The surface this nanobody covers is built around one face of a helix, where small hydrophobic side chains sit among charged ones. Nearby lie a loop bearing a tryptophan and a patch of strands and loops carrying arginines. The target is a bacterial DUF1330 domain-containing protein.

Target sequence: MATRMYNGRAGVAWRRGRERIGMAGYMLIDTDIFDQDVFAEFAVKIVEVMEAHGGRFLVRGGTTEVMDGDWVPHRIVIMEFESFEVARGFVNSPEYAALQDLRERCMHARTMIVDGV

Starting nanobody (VHH): QVQLVETGGGLVQPGGSLRLSCTASGFTFSSYVDYWVRQAPGKGLEWLSGISGDGKVTSYARSVKGRFTISRDNAKNTLYLQMNSLQPDDTAVYFCVKNVFDGRSNRDFEYWGQGTQVTVSS

Every structure and binding verdict here is a prediction, untested by experiment. Residues are numbered sequentially along each chain, not by an antibody scheme. All mutations are in the nanobody, and each variant is compared with the parent sequence, meaning the best design so far.

The first variant is S59N/N99Y. In CDR2, S59 hydrogen-bonds to the backbone of target V44 and rests against V44 and E48, while N99 in CDR3 only grazes target R60. By the model, this variant is far less likely to bind. It has no reliable pose, so the contacts cannot tell us which mutation is responsible.

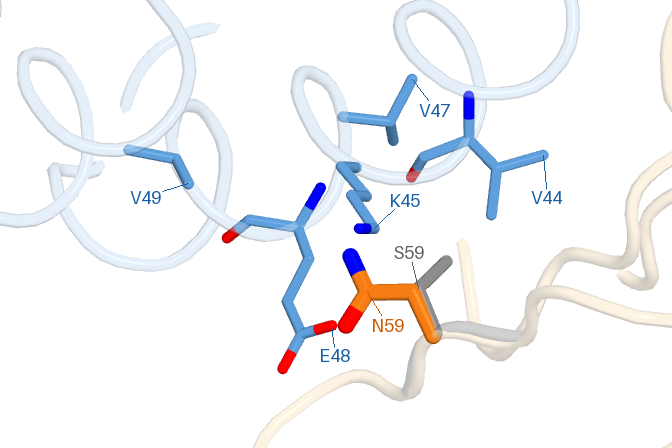
S59N overlaid on the parent's pose near target V44, K45, V47, E48 and V49, with the old side chain gray, the new one orange and target residues blue. These views use one predicted model apiece and draw its polar contacts as dashes; the text counts only contacts that most of the models share.

T58K changes a CDR2 threonine that brushes target V44. The predicted chance of binding drops sharply, and no convincing complex forms. Since there is little contact to lose, the long, charged lysine may instead be hard to accommodate, or the threonine may help CDR2 hold its shape.

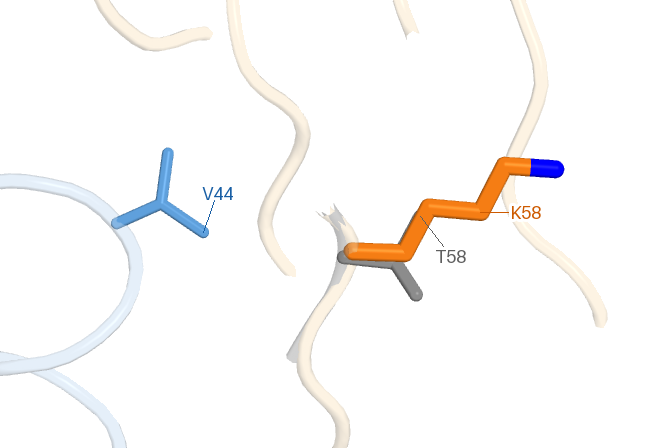
T58K beside target V44.

Next comes S52R/F101V. S52 in CDR2 is just within reach of target V44, and F101 in CDR3 nestles among target I33, Q36, F39 and R75. The model finds binding much less likely and cannot place the nanobody with confidence. Valine may leave the ring's space unfilled, arginine may crowd the helix, or both.

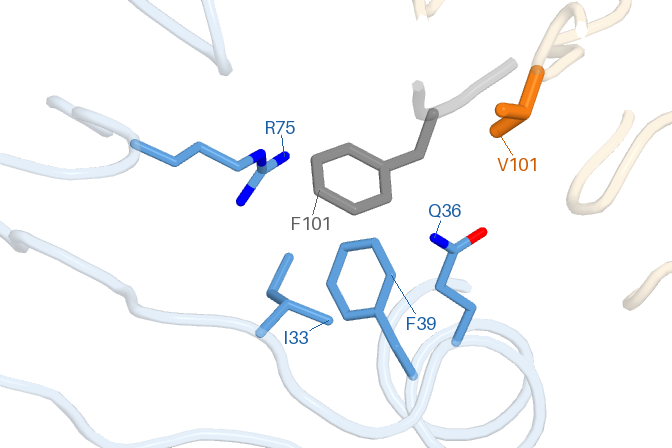
F101V overlaid on the parent's pose, with target I33, Q36, F39 and R75.

F101Y/G103P adds a hydroxyl to that same ring and replaces a CDR3 glycine that skims target Q36. This pair is also far less likely to bind in the prediction, with no dependable pose. The ring's niche might not accept a polar tip, or proline might restrict the loop's backbone.

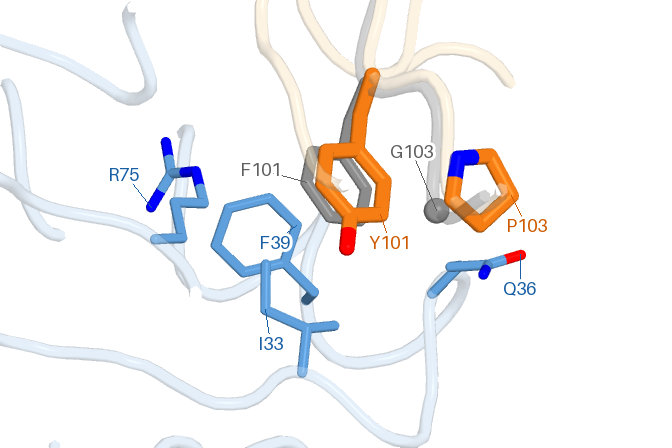
F101Y/G103P with target I33, Q36, F39 and R75.

Y35V/F109L trades aromatic side chains for aliphatic ones. Y35 in CDR1 lies against target W14 and hydrogen-bonds to target R60, while F109 in CDR3 meets target Y6. Modelled binding becomes much less likely, and the pose is uncertain. Valine cannot supply tyrosine's reach or hydrogen bond, a plausible cause that this pair does not isolate.

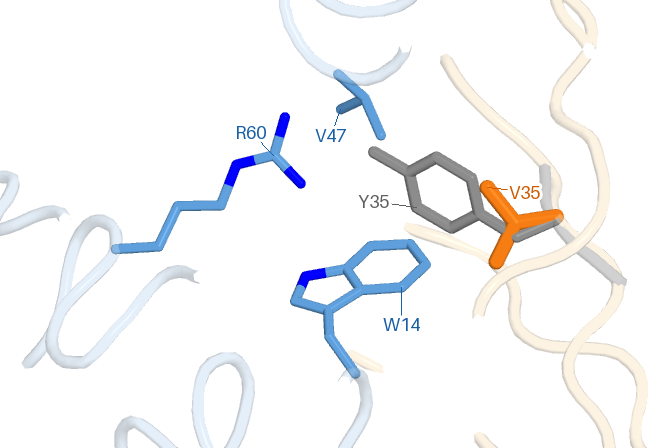
Y35V overlaid on the parent's pose, with target W14, V47 and R60.

In V57T/N106R, the outgoing CDR2 valine sits on target E41, V44 and K45, and the CDR3 asparagine touches target H74. The model rates the variant far less likely to bind. There is no trustworthy pose to inspect, though an arginine near target H74 could be repelled by neighboring R75.

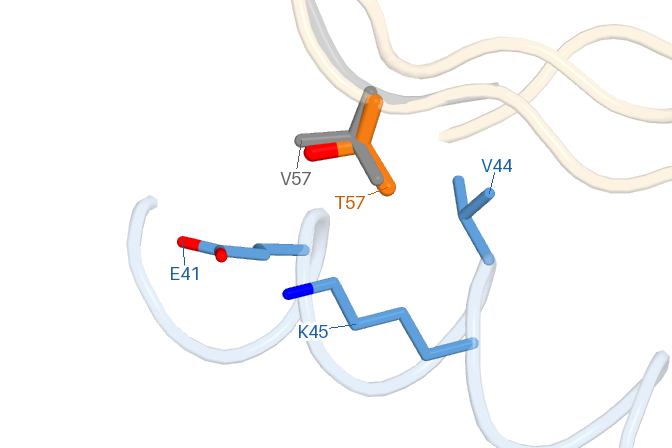
V57T overlaid on the parent's pose, with target E41, V44 and K45.

G50Y/G103T gives side chains to two glycines, which have only glancing contact with target V44 and Q36, respectively. The computed likelihood of binding falls steeply, again without a clear pose. Tyrosine may be too large for the space beside the helix, or branched threonine may strain CDR3. The starting design remains the parent sequence.

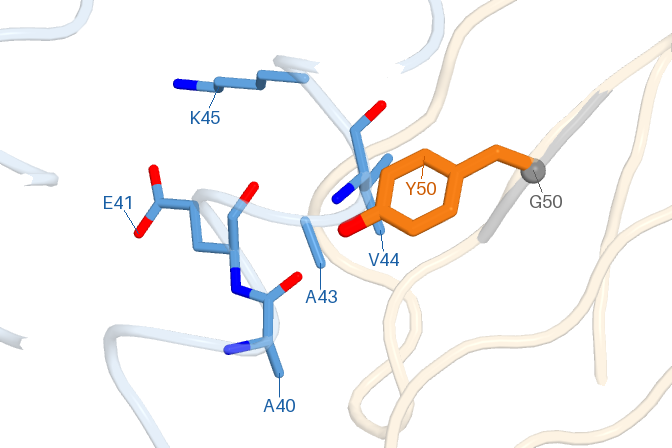
G50Y overlaid on the parent's pose, with target A40, E41, A43, V44 and K45.

S52T/G103S alters the serine that grazes target V44 and the glycine that grazes target Q36. By the model, this variant is far more likely to bind, and it becomes the parent sequence. T52 now fits against target A40 and V44, while S103 still hardly reaches Q36. The nanobody shifts, bringing its V33 onto target A40 and its R62 onto target A52. Threonine's extra methyl plausibly fills a small hydrophobic gap on the helix, although the two mutations cannot be credited separately.

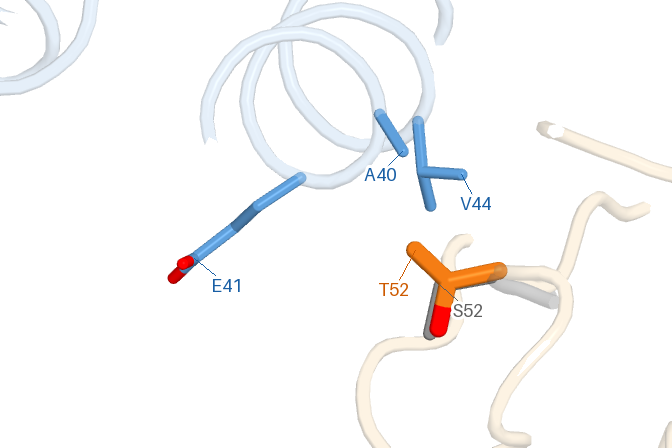
S52T with target A40, E41 and V44.

V57T/N106P revisits the valine on target E41, V44 and K45, along with the asparagine, which now touches target H74 and R75. Predicted binding is about as likely as before, so the parent sequence stays. T57 keeps valine's contacts, and P106 only skims target G62, T63 and T64. In the shifted pose, nanobody R107 reaches target G62, while Y32 leaves target F39 and A43. Threonine, similar in shape to valine, seems tolerable here. That casts suspicion on N106R in the earlier pair, though the parent was different.

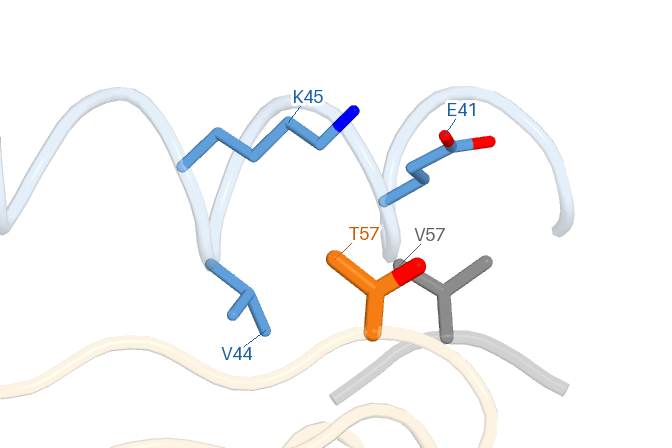
V57T with target E41, V44 and K45.

R107Q/F109L lies toward the end of CDR3. R107 touches and hydrogen-bonds to target T63, while F109 has no stable partner in this parent. The model judges binding more likely, and both mutations carry forward. Q107 preserves the T63 contacts and L109 meets target A2. As the pose adjusts, nanobody S103 gains a hydrogen bond to target Q36, and Y32 loses target A43. Shedding a positive charge near the target's arginines may help, but neither mutation is tested alone.

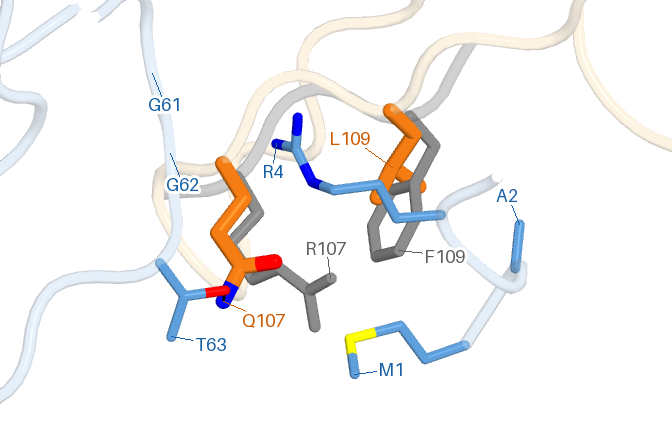
R107Q/F109L with target M1, A2, R4, G61, G62 and T63.

N99Y now appears by itself, replacing an asparagine with no lasting target contact. This variant is more likely to bind, by the model, and becomes the parent sequence. Y99 lies against target F39 and R60 and hydrogen-bonds to R60 and R75. Tyrosine appears to span a gap that asparagine cannot, offering a ring for packing and a hydroxyl for the arginines. The pose moves too: nanobody S31 engages target Q36 and D37, Y32 leaves target F39 and A40, and N106 stops packing against target H74. In hindsight, the first variant's trouble probably lies with S59N or the different background.

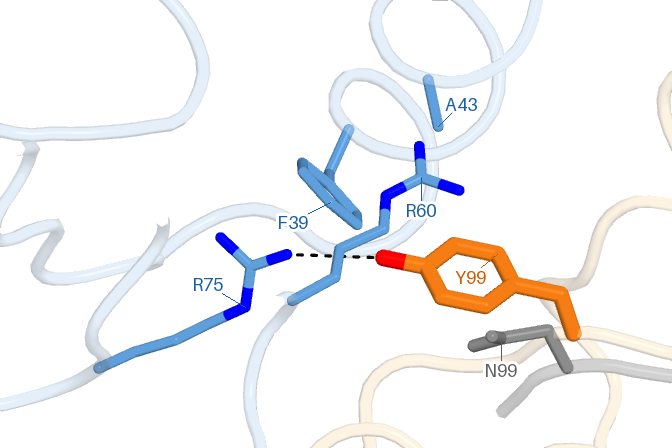
N99Y with target F39, A43, R60 and R75.

D108N swaps a CDR3 acid for its amide. The aspartate forms a salt bridge with target R75, rests on target R60 and G61, and shares a backbone hydrogen bond with G61. Binding comes out less likely in the model. N108 keeps the G61 bond and hydrogen-bonds to R75 and the R60 backbone, but the salt bridge is gone, and the shifted pose takes nanobody Y99 off target F39. Neutral hydrogen bonds apparently do not replace a negative charge beside these arginines.

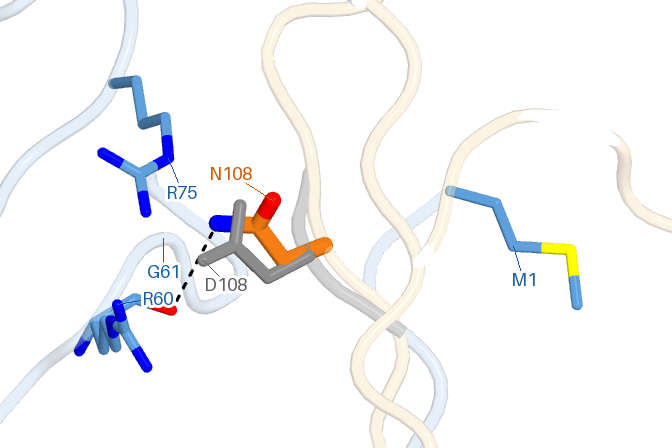
D108N with target M1, R60, G61 and R75.

Y99W/D108T changes that same aspartate together with the tyrosine contacting target F39, R60 and R75. The prediction is a lower chance of binding, so Y99 and D108 stay. W99 lies against target F39, A43 and R60 without tyrosine's hydrogen bonds, and T108 merely brushes target Q36. Nanobody S31 also loses target Q36 and D37, while Y32 regains F39 and A40. Giving up the polar links to the arginines is a likely cost, to which either mutation could contribute.

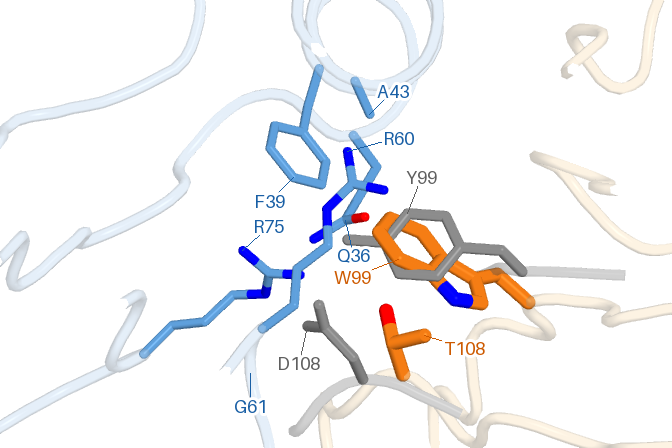
Y99W/D108T with target Q36, F39, A43, R60, G61 and R75.

L109Y/E110Y places tyrosines side by side. L109 has no persistent contact in the current parent, and E110 lightly touches target T3 and G11. The modelled likelihood of binding is essentially unchanged, and neither mutation is kept. Y109 finds no steady partner, and Y110 only grazes target M5 and R60. Nanobody Y35 and Y99 gain contacts with target A43, perhaps offsetting those that A61 and R62 lose around target E51 and A52.

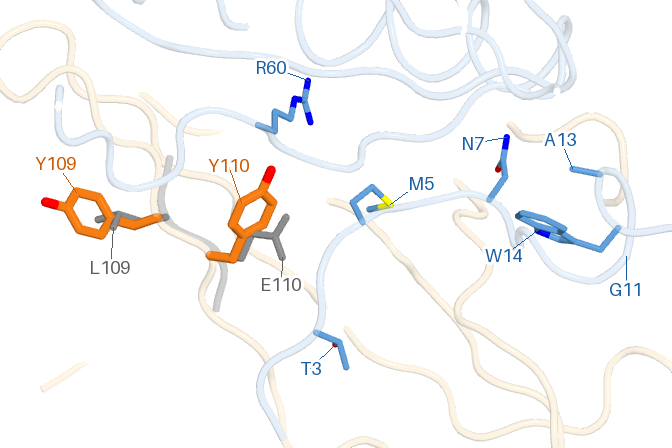
L109Y/E110Y with target T3, M5, N7, G11, A13, W14 and R60.

L109I exchanges the same leucine for its isomer. The model sees binding as neither more nor less likely, and the parent sequence stands. I109 also lacks a stable contact. Elsewhere, nanobody Y35 gains a hydrogen bond to target A43, while R62 and N106 lose bonds to target E51 and H74, respectively. Position 109 seems to contribute little in this pose.

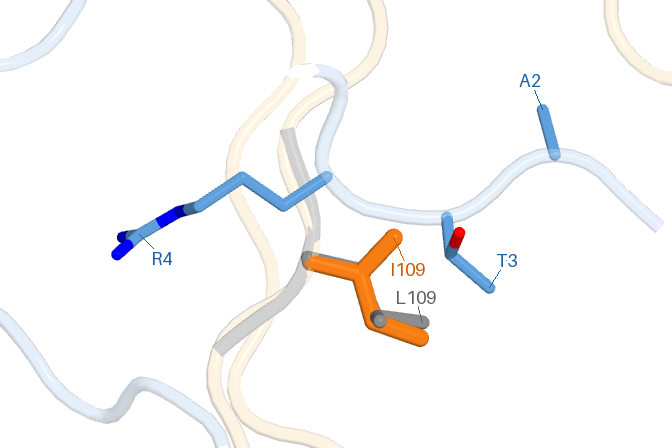
L109I with target A2, T3 and R4.

V33M lengthens a CDR1 side chain that sits on target A40 and V44. The variant is less likely to bind, according to the model, and is set aside. M33 contacts target A43 and V44 instead, and the pose shifts so that nanobody Y32 gains target A40 while S31 loses Q36 and D37. Methionine probably needs more room than this spot offers, nudging CDR1 out of place.

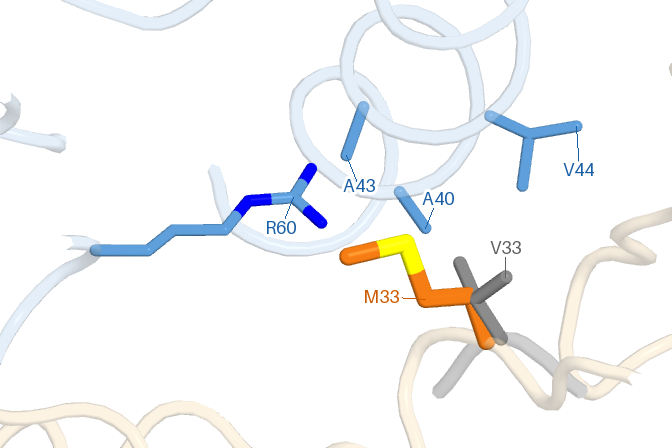
V33M with target A40, A43, V44 and R60.

The best design overall carries S52T/N99Y/G103S/R107Q/F109L. It has a confidently predicted interface and, by the model, is far more likely to bind than the starting nanobody.

Final sequence: QVQLVETGGGLVQPGGSLRLSCTASGFTFSSYVDYWVRQAPGKGLEWLSGITGDGKVTSYARSVKGRFTISRDNAKNTLYLQMNSLQPDDTAVYFCVKYVFDSRSNQDLEYWGQGTQVTVSS

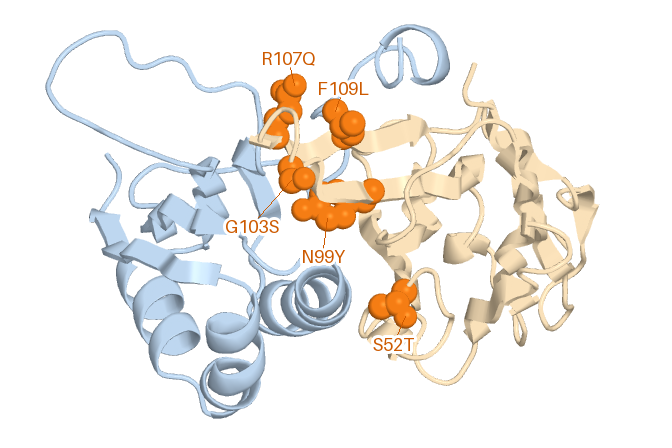
The final complex, with the target pale blue, the nanobody pale orange and side chains that differ from the start as orange spheres.

Against this target, the predictions favor compact, branched side chains on the helix around A40 and V44, supplied by nanobody V33, T52 and V57, with S59 hydrogen-bonding to the helix backbone. Aromatics flank them: nanobody Y35 and W47 cover target W14 and V47, and F101 sits among target I33, Q36, F39 and R75. Framework R62 and K65 form salt bridges with target E51 and E48, respectively.

At target R60 and R75, the model prefers a hydrogen-bonding tyrosine at nanobody position 99 and a negative charge at 108. Neutral polar residues at 31, 103, 106 and 107 add hydrogen bonds around the edge, while 109 and 110 appear tolerant. The predictions argue against neutralizing D108, lengthening V33 or putting lysine at 58. On the weaker evidence of paired mutations, they also discourage bulk at 50 or 52, arginine at 106, and replacing Y35, S59 or F101.